# A minibinder for a STAS/SEC14 domain-containing protein

The target is a STAS/SEC14 domain-containing protein from a Cytophagales bacterium.

Target sequence: MVQTSEVLFENRSITLAWDHKGQFLHVEWKGFANNEGYREILLKQIELTREKRARRILYDLRNMGVVSRDNQAYTNEEYFPAVSRAGNKVAAIVVPENVFGEMSVSAIMGARNEALFQAQIFDDPGPAKAWLEKT

Starting binder sequence: MSRRERRRRLRRRILQRAYEVALDVLDAQEEVIEELDDEEEIEEAEEIIERAYRVSAEAIERYVESL

Computed backbone of the complex, before any changes:
């Protein structure tokens, strides 16, 4: 079988890949990032979304932990508008397994401007990918 | 209100408070990281913080699910 995913950026906290078959940016969180590192990752995601014209993003957040109050605000106030301007229209979110991560993501999603993109939340990447490919 | 509904509400309240405390702890931990200049020390601090939160979250979740 031919691999359809191309790693675009990777560090200790994140893997960002392009899925050629599904035509989406695959965001896979792997560990904790301090406040500065979190923002640097989000800036990279905006850049890659623009470069790939990534209409679709899969957020695999299963290994994501708690997100600081400042970065929750940054995500809603800066990141979501910017990634939407970069071309993102649809996002599938696979929720963190960590309860504090889950509550952080829930707070972010609850406070977001829902007009910026269509989003749906999942427990598992399989259904998330299927939904993303149809939307 | 049923016993199940009361337990569900209580579980939510306990988790919400634990989450708020976790955010306060994270803010304090970030102050430690801000004082560090060495990238190796910063990475070590991140690993410690990550482990602490994974352990804490697992313990809280197990306790709350037992309610």
């Amino acid at each position: 079988m031919v691999q359809t995913s191309e790693v675009l950026f990777e560090n200790r906290s994140i893997t960002l890949a392009w899925d050629h078959k599904g035509q989406f940016l695959h965001v896979e969180w792997k560990g904790f990032a301090n406040n500065e590192g979190y923002r640097e990752i989000l800036l990279k995601q905006i850049e890659l979304t623009r470069e790939k014209r990534a209409r679709r993003i899969l957020y695999d957040l299963r290994n994501m932990g708690v997100v600081s109050r400042d970065n929750q605000a940054y995500t809603n106030e800066e990141y979501f508008p910017a990634v939407s301007r970069a071309g993102n229209k649809v996002a599938a979110i696979v929720v963190p397994e960590n309860v504090f991560g889950e509550m952080s993501v829930s707070a972010i999603m609850g406070a977001r401007n829902e007009a910026l993109f269509q989003a749906q939340i999942f427990d598992d990447p399989g259904p998330a990918k299927a939904w993303l490919e149809k939307t | 209100m049923s016993r199940r509904e009361r337990r569900r509400r209580l579980r939510r309240r306990i988790l919400q408070r634990a989450y708020e405390v976790a955010l306060d702890v994270l803010d304090a931990q970030e102050e430690v990281i801000e004082e560090l200049d060495d990238e190796e020390e910063i990475e070590e601090a991140e690993e410690i913080i990550e482990r602490a939160y994974r352990v804490s979250a697992e313990a809280i979740e197990r306790y709350v699910e037992s309610l």

All structures and binding changes described here are computed predictions, not measurements.

## The target's F100 patch and F32 loop

Step 1 makes the binder substitutions Y19F in helix 1 and E46T in helix 2, which are predicted to leave binding about unchanged. F19 keeps the tyrosine's packing against target F100, M103 and S104 but lacks the hydroxyl that bonds to Q72. T46 gives up a salt bridge to target R12 and a bond to the N34 backbone, yet still reaches F32 and N34. The starting design remains the incumbent, the best so far, on which each step builds.

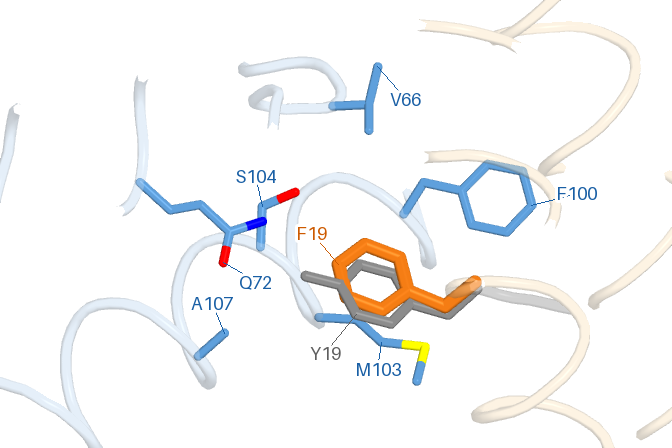
Y19F near target Q72, F100, M103 and S104, with the old side chain gray, the new one orange and target residues blue. The close-ups each come from a single predicted structure, whose polar contacts are dashed; the text counts only contacts that most of the models share.

Step 2 pairs E46T with S56A, also in helix 2, and the predicted effect on binding is favorable. T46 makes the same trade as before, but binder E47 now forms a salt bridge with target R12, and binder L15 reaches target V99. A56, like the serine, only grazes target F100. Alanine's preference for helices may help, though its share is not isolated. Both substitutions are carried forward.

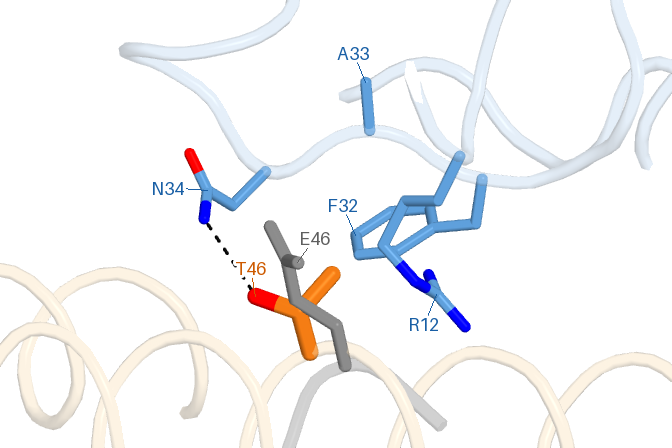
E46T beside target R12, F32 and N34.

Step 3 tries L15M and L26G in helix 1, a form predicted to perform far worse than the incumbent. M15 keeps target V99 and adds M103, whereas G26 abandons the leucine's contacts with target F32, V66 and S68. Glycine probably leaves a cavity and loosens the helix. Neither substitution is kept.

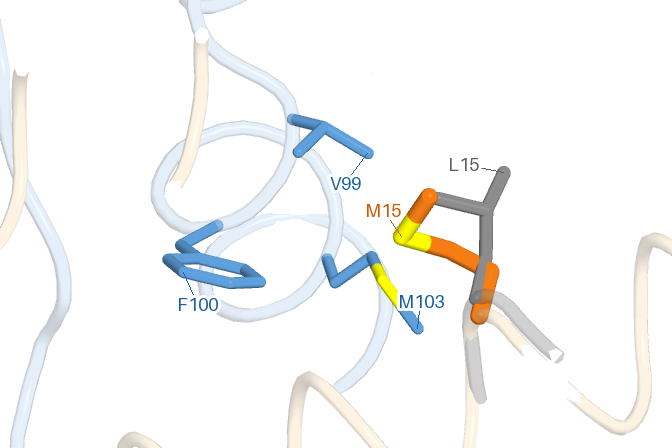
L15M beside target V99, F100 and M103.

Step 4 introduces A18S and E34Y in helix 1, and the expectation is weaker binding. Position 18 skims target F100 before and after, while Y34 loses the glutamate's faint contact with target N35. Such small contact changes do not explain the decline, although serine is more polar than alanine and less suited to a helix. The incumbent stays.

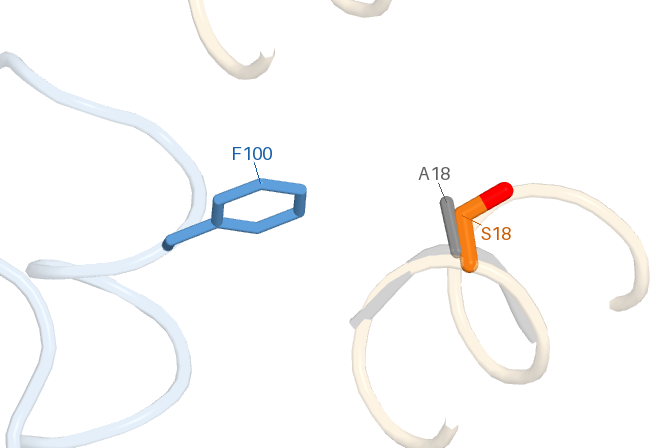
A18S beside target F100.

## Target R69 and the nonpolar surfaces

Step 5 combines L23D in helix 1 with I49V in helix 2, and the computed effect is strongly detrimental. L23 lies against target R69; D23 adds a salt bridge and a backbone hydrogen bond there, while binder E20 loses its own bond to that arginine. V49 still meets target F32. The new polar contacts may not repay the cost of stripping water from a carboxylate. The pair is dropped.

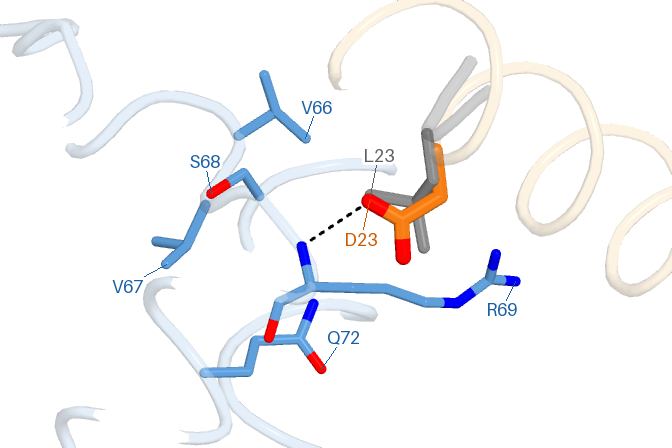
L23D among target V66, S68, R69 and Q72.

Step 6 brings L15R and E30I to helix 1 and T46S and Y53H to helix 2, a form predicted to perform on a par with the incumbent. R15 still touches target V99. I30 and S46 lose hydrogen bonds to target N35 and N34 respectively, and H53 keeps target V66 but leaves F100. These lost contacts appear dispensable or compensated, but the incumbent is not replaced.

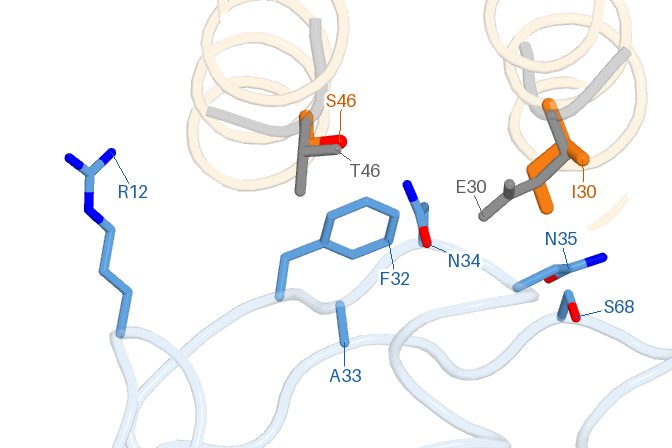
E30I and T46S near target F32, N34 and N35.

Step 7 makes L23N, D27W and E34L in helix 1 and T46N in helix 2, which are expected to weaken binding greatly. The variant cannot be placed reliably on the target, so its contacts are unknown. In the incumbent, which stays, L23 rests on target R69 and D27 pairs with its charge. Removing both is a plausible cause, though the other substitutions may contribute.

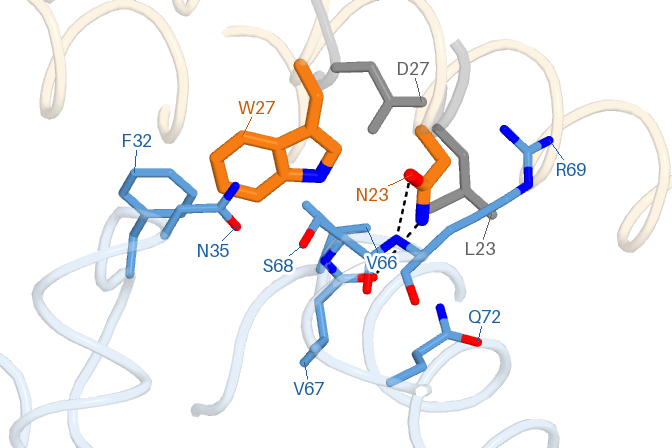
L23N and D27W with target V66, S68, R69 and Q72.

Step 8 places Y19I and A22F in helix 1, with a detrimental predicted effect. I19 retains target F100 and M103 and gains V99, but loses S104 and the bond to Q72. F22 meets target F100 as the alanine does, while binder L15 and E61 both lose target V99. Shifting aromatic bulk by one helical turn may disturb the fit. Neither is retained.

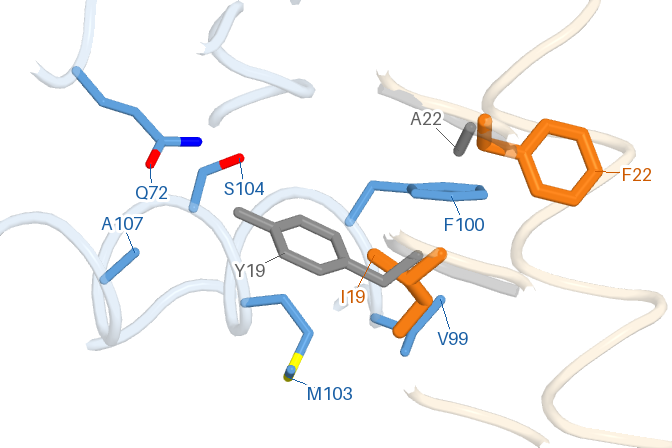
Y19I and A22F around target V99, F100 and M103.

Step 9 tries E50I and E61K in helix 2, a form computed to perform far worse than the incumbent. I50 still touches target F32 but forfeits the hydrogen bond to its backbone, the packing against G31 and a salt bridge to R12. Position 61 meets target V99 with either charge. The likelier culprit is E50I, since a hydrocarbon cannot satisfy a loop's exposed backbone amide. Both are discarded.

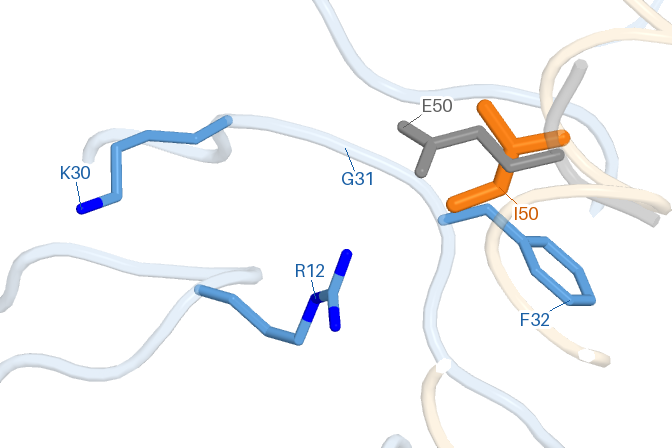
E50I beside target R12, G31 and F32.

## From the target's aromatic residues to its N34–N35 edge

Step 10 joins Y19F and E30L in helix 1 to I49V and Y53H in helix 2, and the prediction is stronger binding. L30 exchanges the glutamate's hold on target N35 for packing against F32, while staying on N34. F19 loses target Q72, H53 loses target F100, and V49 keeps target F32. Extra nonpolar cover for that ring could explain the gain, though no substitution is tested alone. All four are carried forward, and the tolerance of V49 here points toward L23D as the problem in step 5.

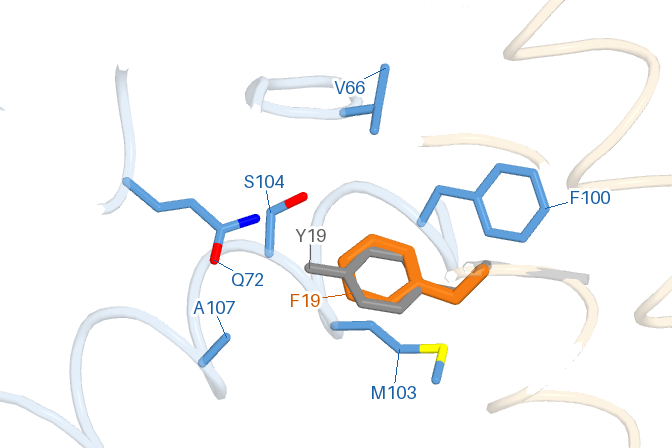
Y19F with target Q72, F100, M103 and S104.

Step 11 restores two starting residues through F19Y and T46E, and the modelled effect is detrimental. Y19 regains its bond to target Q72, and E46 recovers target R12 and N34, while binder I60 loses target F100. Added polar contacts need not help, perhaps because water competes for them. The opposite exchange is neutral in step 1, so the surrounding sequence seems to matter. F19 and T46 stay.

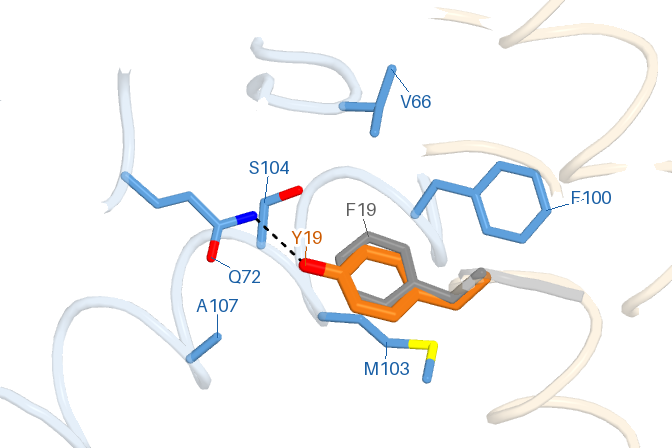
F19Y with target Q72, F100, M103 and S104.

Step 12 makes V21R and E34D in helix 1, a form predicted to perform better than the incumbent. Where E34 only brushes target N35, the shorter D34 packs and hydrogen-bonds there. Binder L30, I33 and T46 also gain contacts with target N34 or N35. R21 replaces a valine with no lasting contact and puts a positive charge near target R69, which is normally unfavorable. A closer fit at the asparagines is therefore the likelier explanation. Both substitutions are adopted.

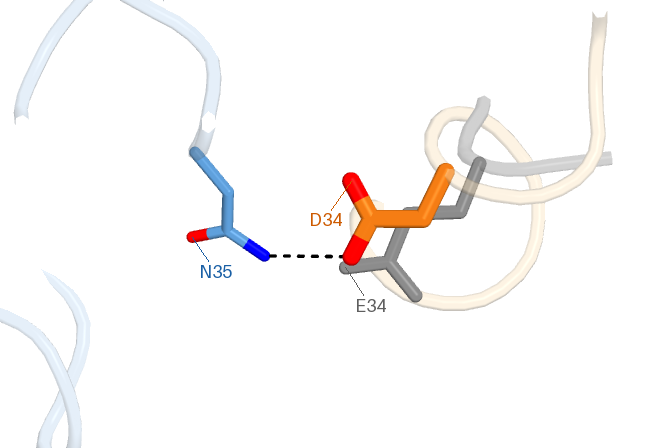
E34D beside target N35.

## The middle of binder helix 1

Step 13 introduces L23T and D24P, which are expected to weaken binding sharply. Both new residues touch target R69, but the salt bridge from binder D24 and the backbone bond from E20 disappear, even as binder D27 gains bonds to target S68 and R69. Proline probably distorts the helix, and threonine offers less nonpolar surface than leucine. The incumbent stands.

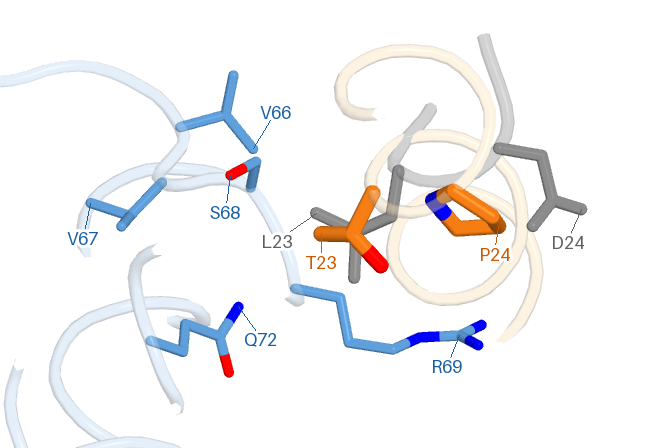
L23T and D24P near target S68, R69 and Q72.

Step 14 combines A18L, L23D and L30Q in helix 1 with E50Q in helix 2, and the predicted effect is severely detrimental. No dependable bound arrangement emerges. The incumbent's A18 touches target F100, its L23 meets target R69, and its L30 and E50 both engage target F32. Making two packing leucines polar may be costly, but the causes cannot be separated. None is kept.

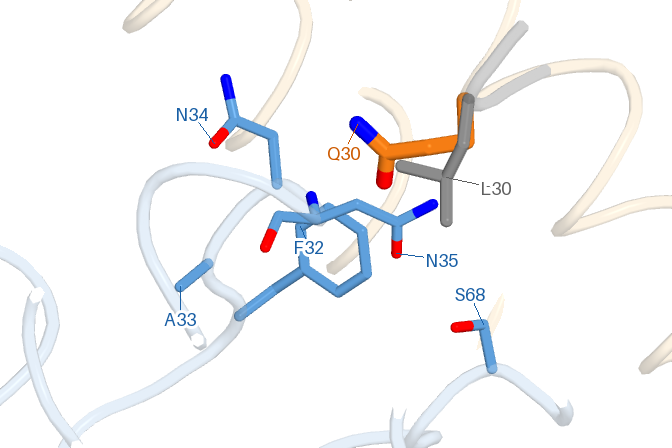
L30Q with target F32, N34 and N35.

## The rim at target N98 and V99

Step 15 tries V25T in helix 1 and R54D in helix 2, a form computed to perform about as well as the incumbent. Position 25 has no persistent target contact either way. D54 hydrogen-bonds to target N98, which the arginine scarcely reaches, but binder Q16 loses target M103 and binder E20 loses its bond to target R69. Gains and losses may cancel, and the incumbent remains.

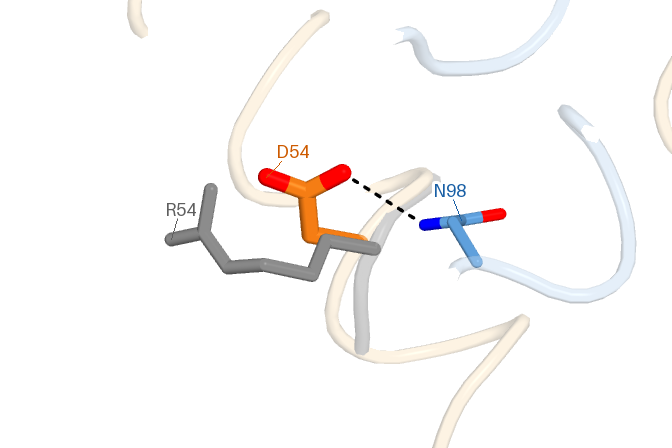
R54D beside target N98.

Step 16 pairs R54D with E61Q in helix 2, and binding is expected to stay about the same. D54 again bonds to target N98, and binder Q16 again leaves target M103. Q61 rests on target V99 just as the glutamate does, suggesting that this contact needs no negative charge. Neither is adopted.

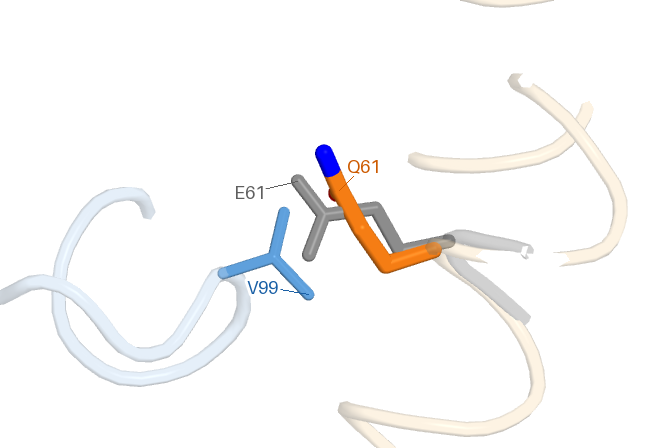
E61Q beside target V99.

Step 17 combines R54D with E20D in helix 1, and the predicted effect is neutral. D20 preserves the bond to target R69, which uses the binder's backbone and so can survive a shorter side chain. D54 once more bonds to target N98 without a net benefit, so the incumbent is unchanged.

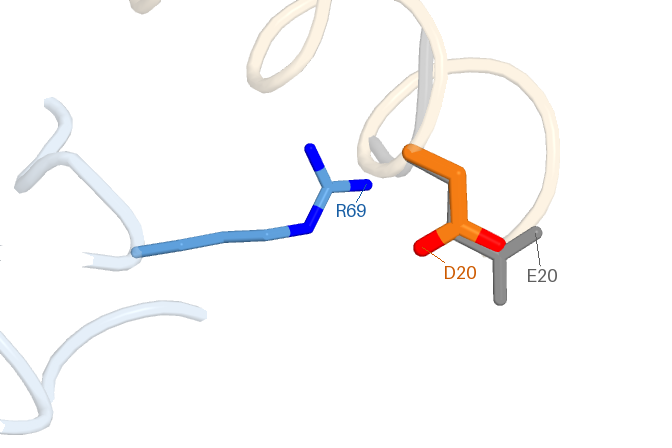
E20D beside target R69.

## The contact faces of both binder helices

Step 18 makes Q16E in helix 1 and E43R, R54F and A57P in helix 2, a form predicted to perform far worse than the incumbent. E16 largely withdraws from target M103, and R43 loses the glutamate's salt bridge to target R12. F54 finds target G65, while P57 still touches target F100. A proline within the helix and a charge reversal facing an arginine are both plausible causes. The set is discarded.

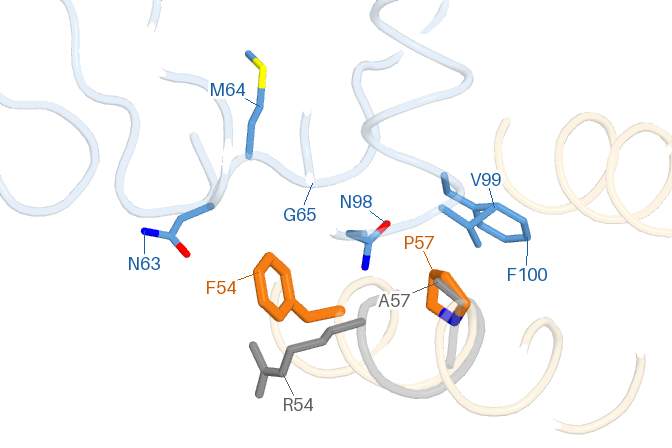
R54F and A57P near target G65, N98 and F100.

Step 19 places D27W and L30F in helix 1, and the expectation is much weaker binding. The variant's position on the target is too uncertain to assign contacts. Tryptophan cannot replace the aspartate's salt bridge to target R69, and phenylalanine may crowd the leucine's site against target F32, N34 and N35. The incumbent is retained.

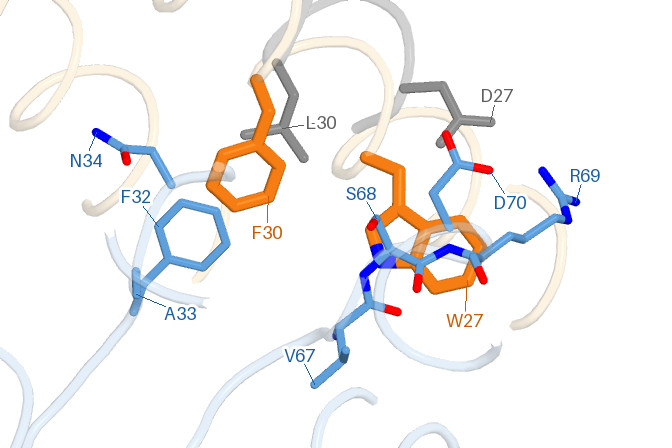
D27W and L30F, laid onto the earlier design's pose, near target F32, N34, S68 and R69.

## The interface as a whole

The best design overall comes from step 12 and is predicted to bind far better than the start, with a confidently modelled interface. It carries Y19F, V21R, E30L, E34D, E46T, I49V, Y53H and S56A.

Final binder sequence: MSRRERRRRLRRRILQRAFERALDVLDAQLEVIDELDDEEEIEEATEIVERAHRVAAEAIERYVESL

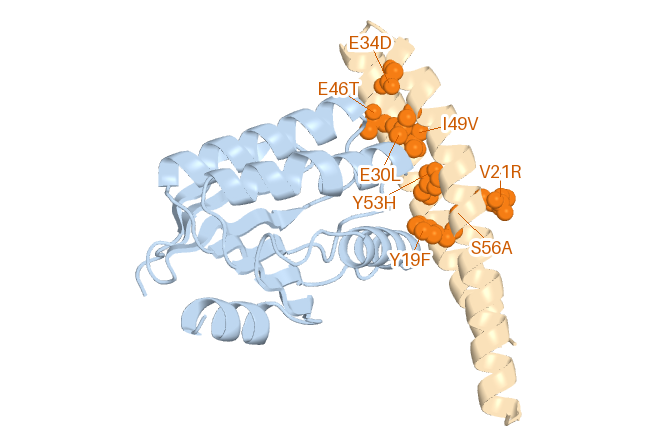
The final complex, with the target pale blue, the binder pale orange and side chains that differ from the start as orange spheres.

The predictions favor nonpolar cover for the target's two interface phenylalanines. Target F100 takes binder F19 and I60, with small alanines at 18, 22 and 57. Target F32 takes binder leucines at 26 and 30, together with the compact T46 and V49. Because substitutions arrive in groups, these individual preferences are inferences.

Around that core, the predictions favor well-placed polar partners. Target R69 is served by a leucine at binder position 23 and aspartates at 24 and 27. Binder E50 satisfies the target's F32 backbone, binder E43 pairs with target R12, and a short acidic side chain at binder position 34 fits target N35.

The predictions argue against prolines within the helices, glycine at 26, polar residues at 23, tryptophan at 27 and loss of the glutamate at 50. They also give little reason to add hydrogen bonds for their own sake: variants that gain them at binder positions 19, 23, 46 or 54 through substitution there show no computed improvement in binding.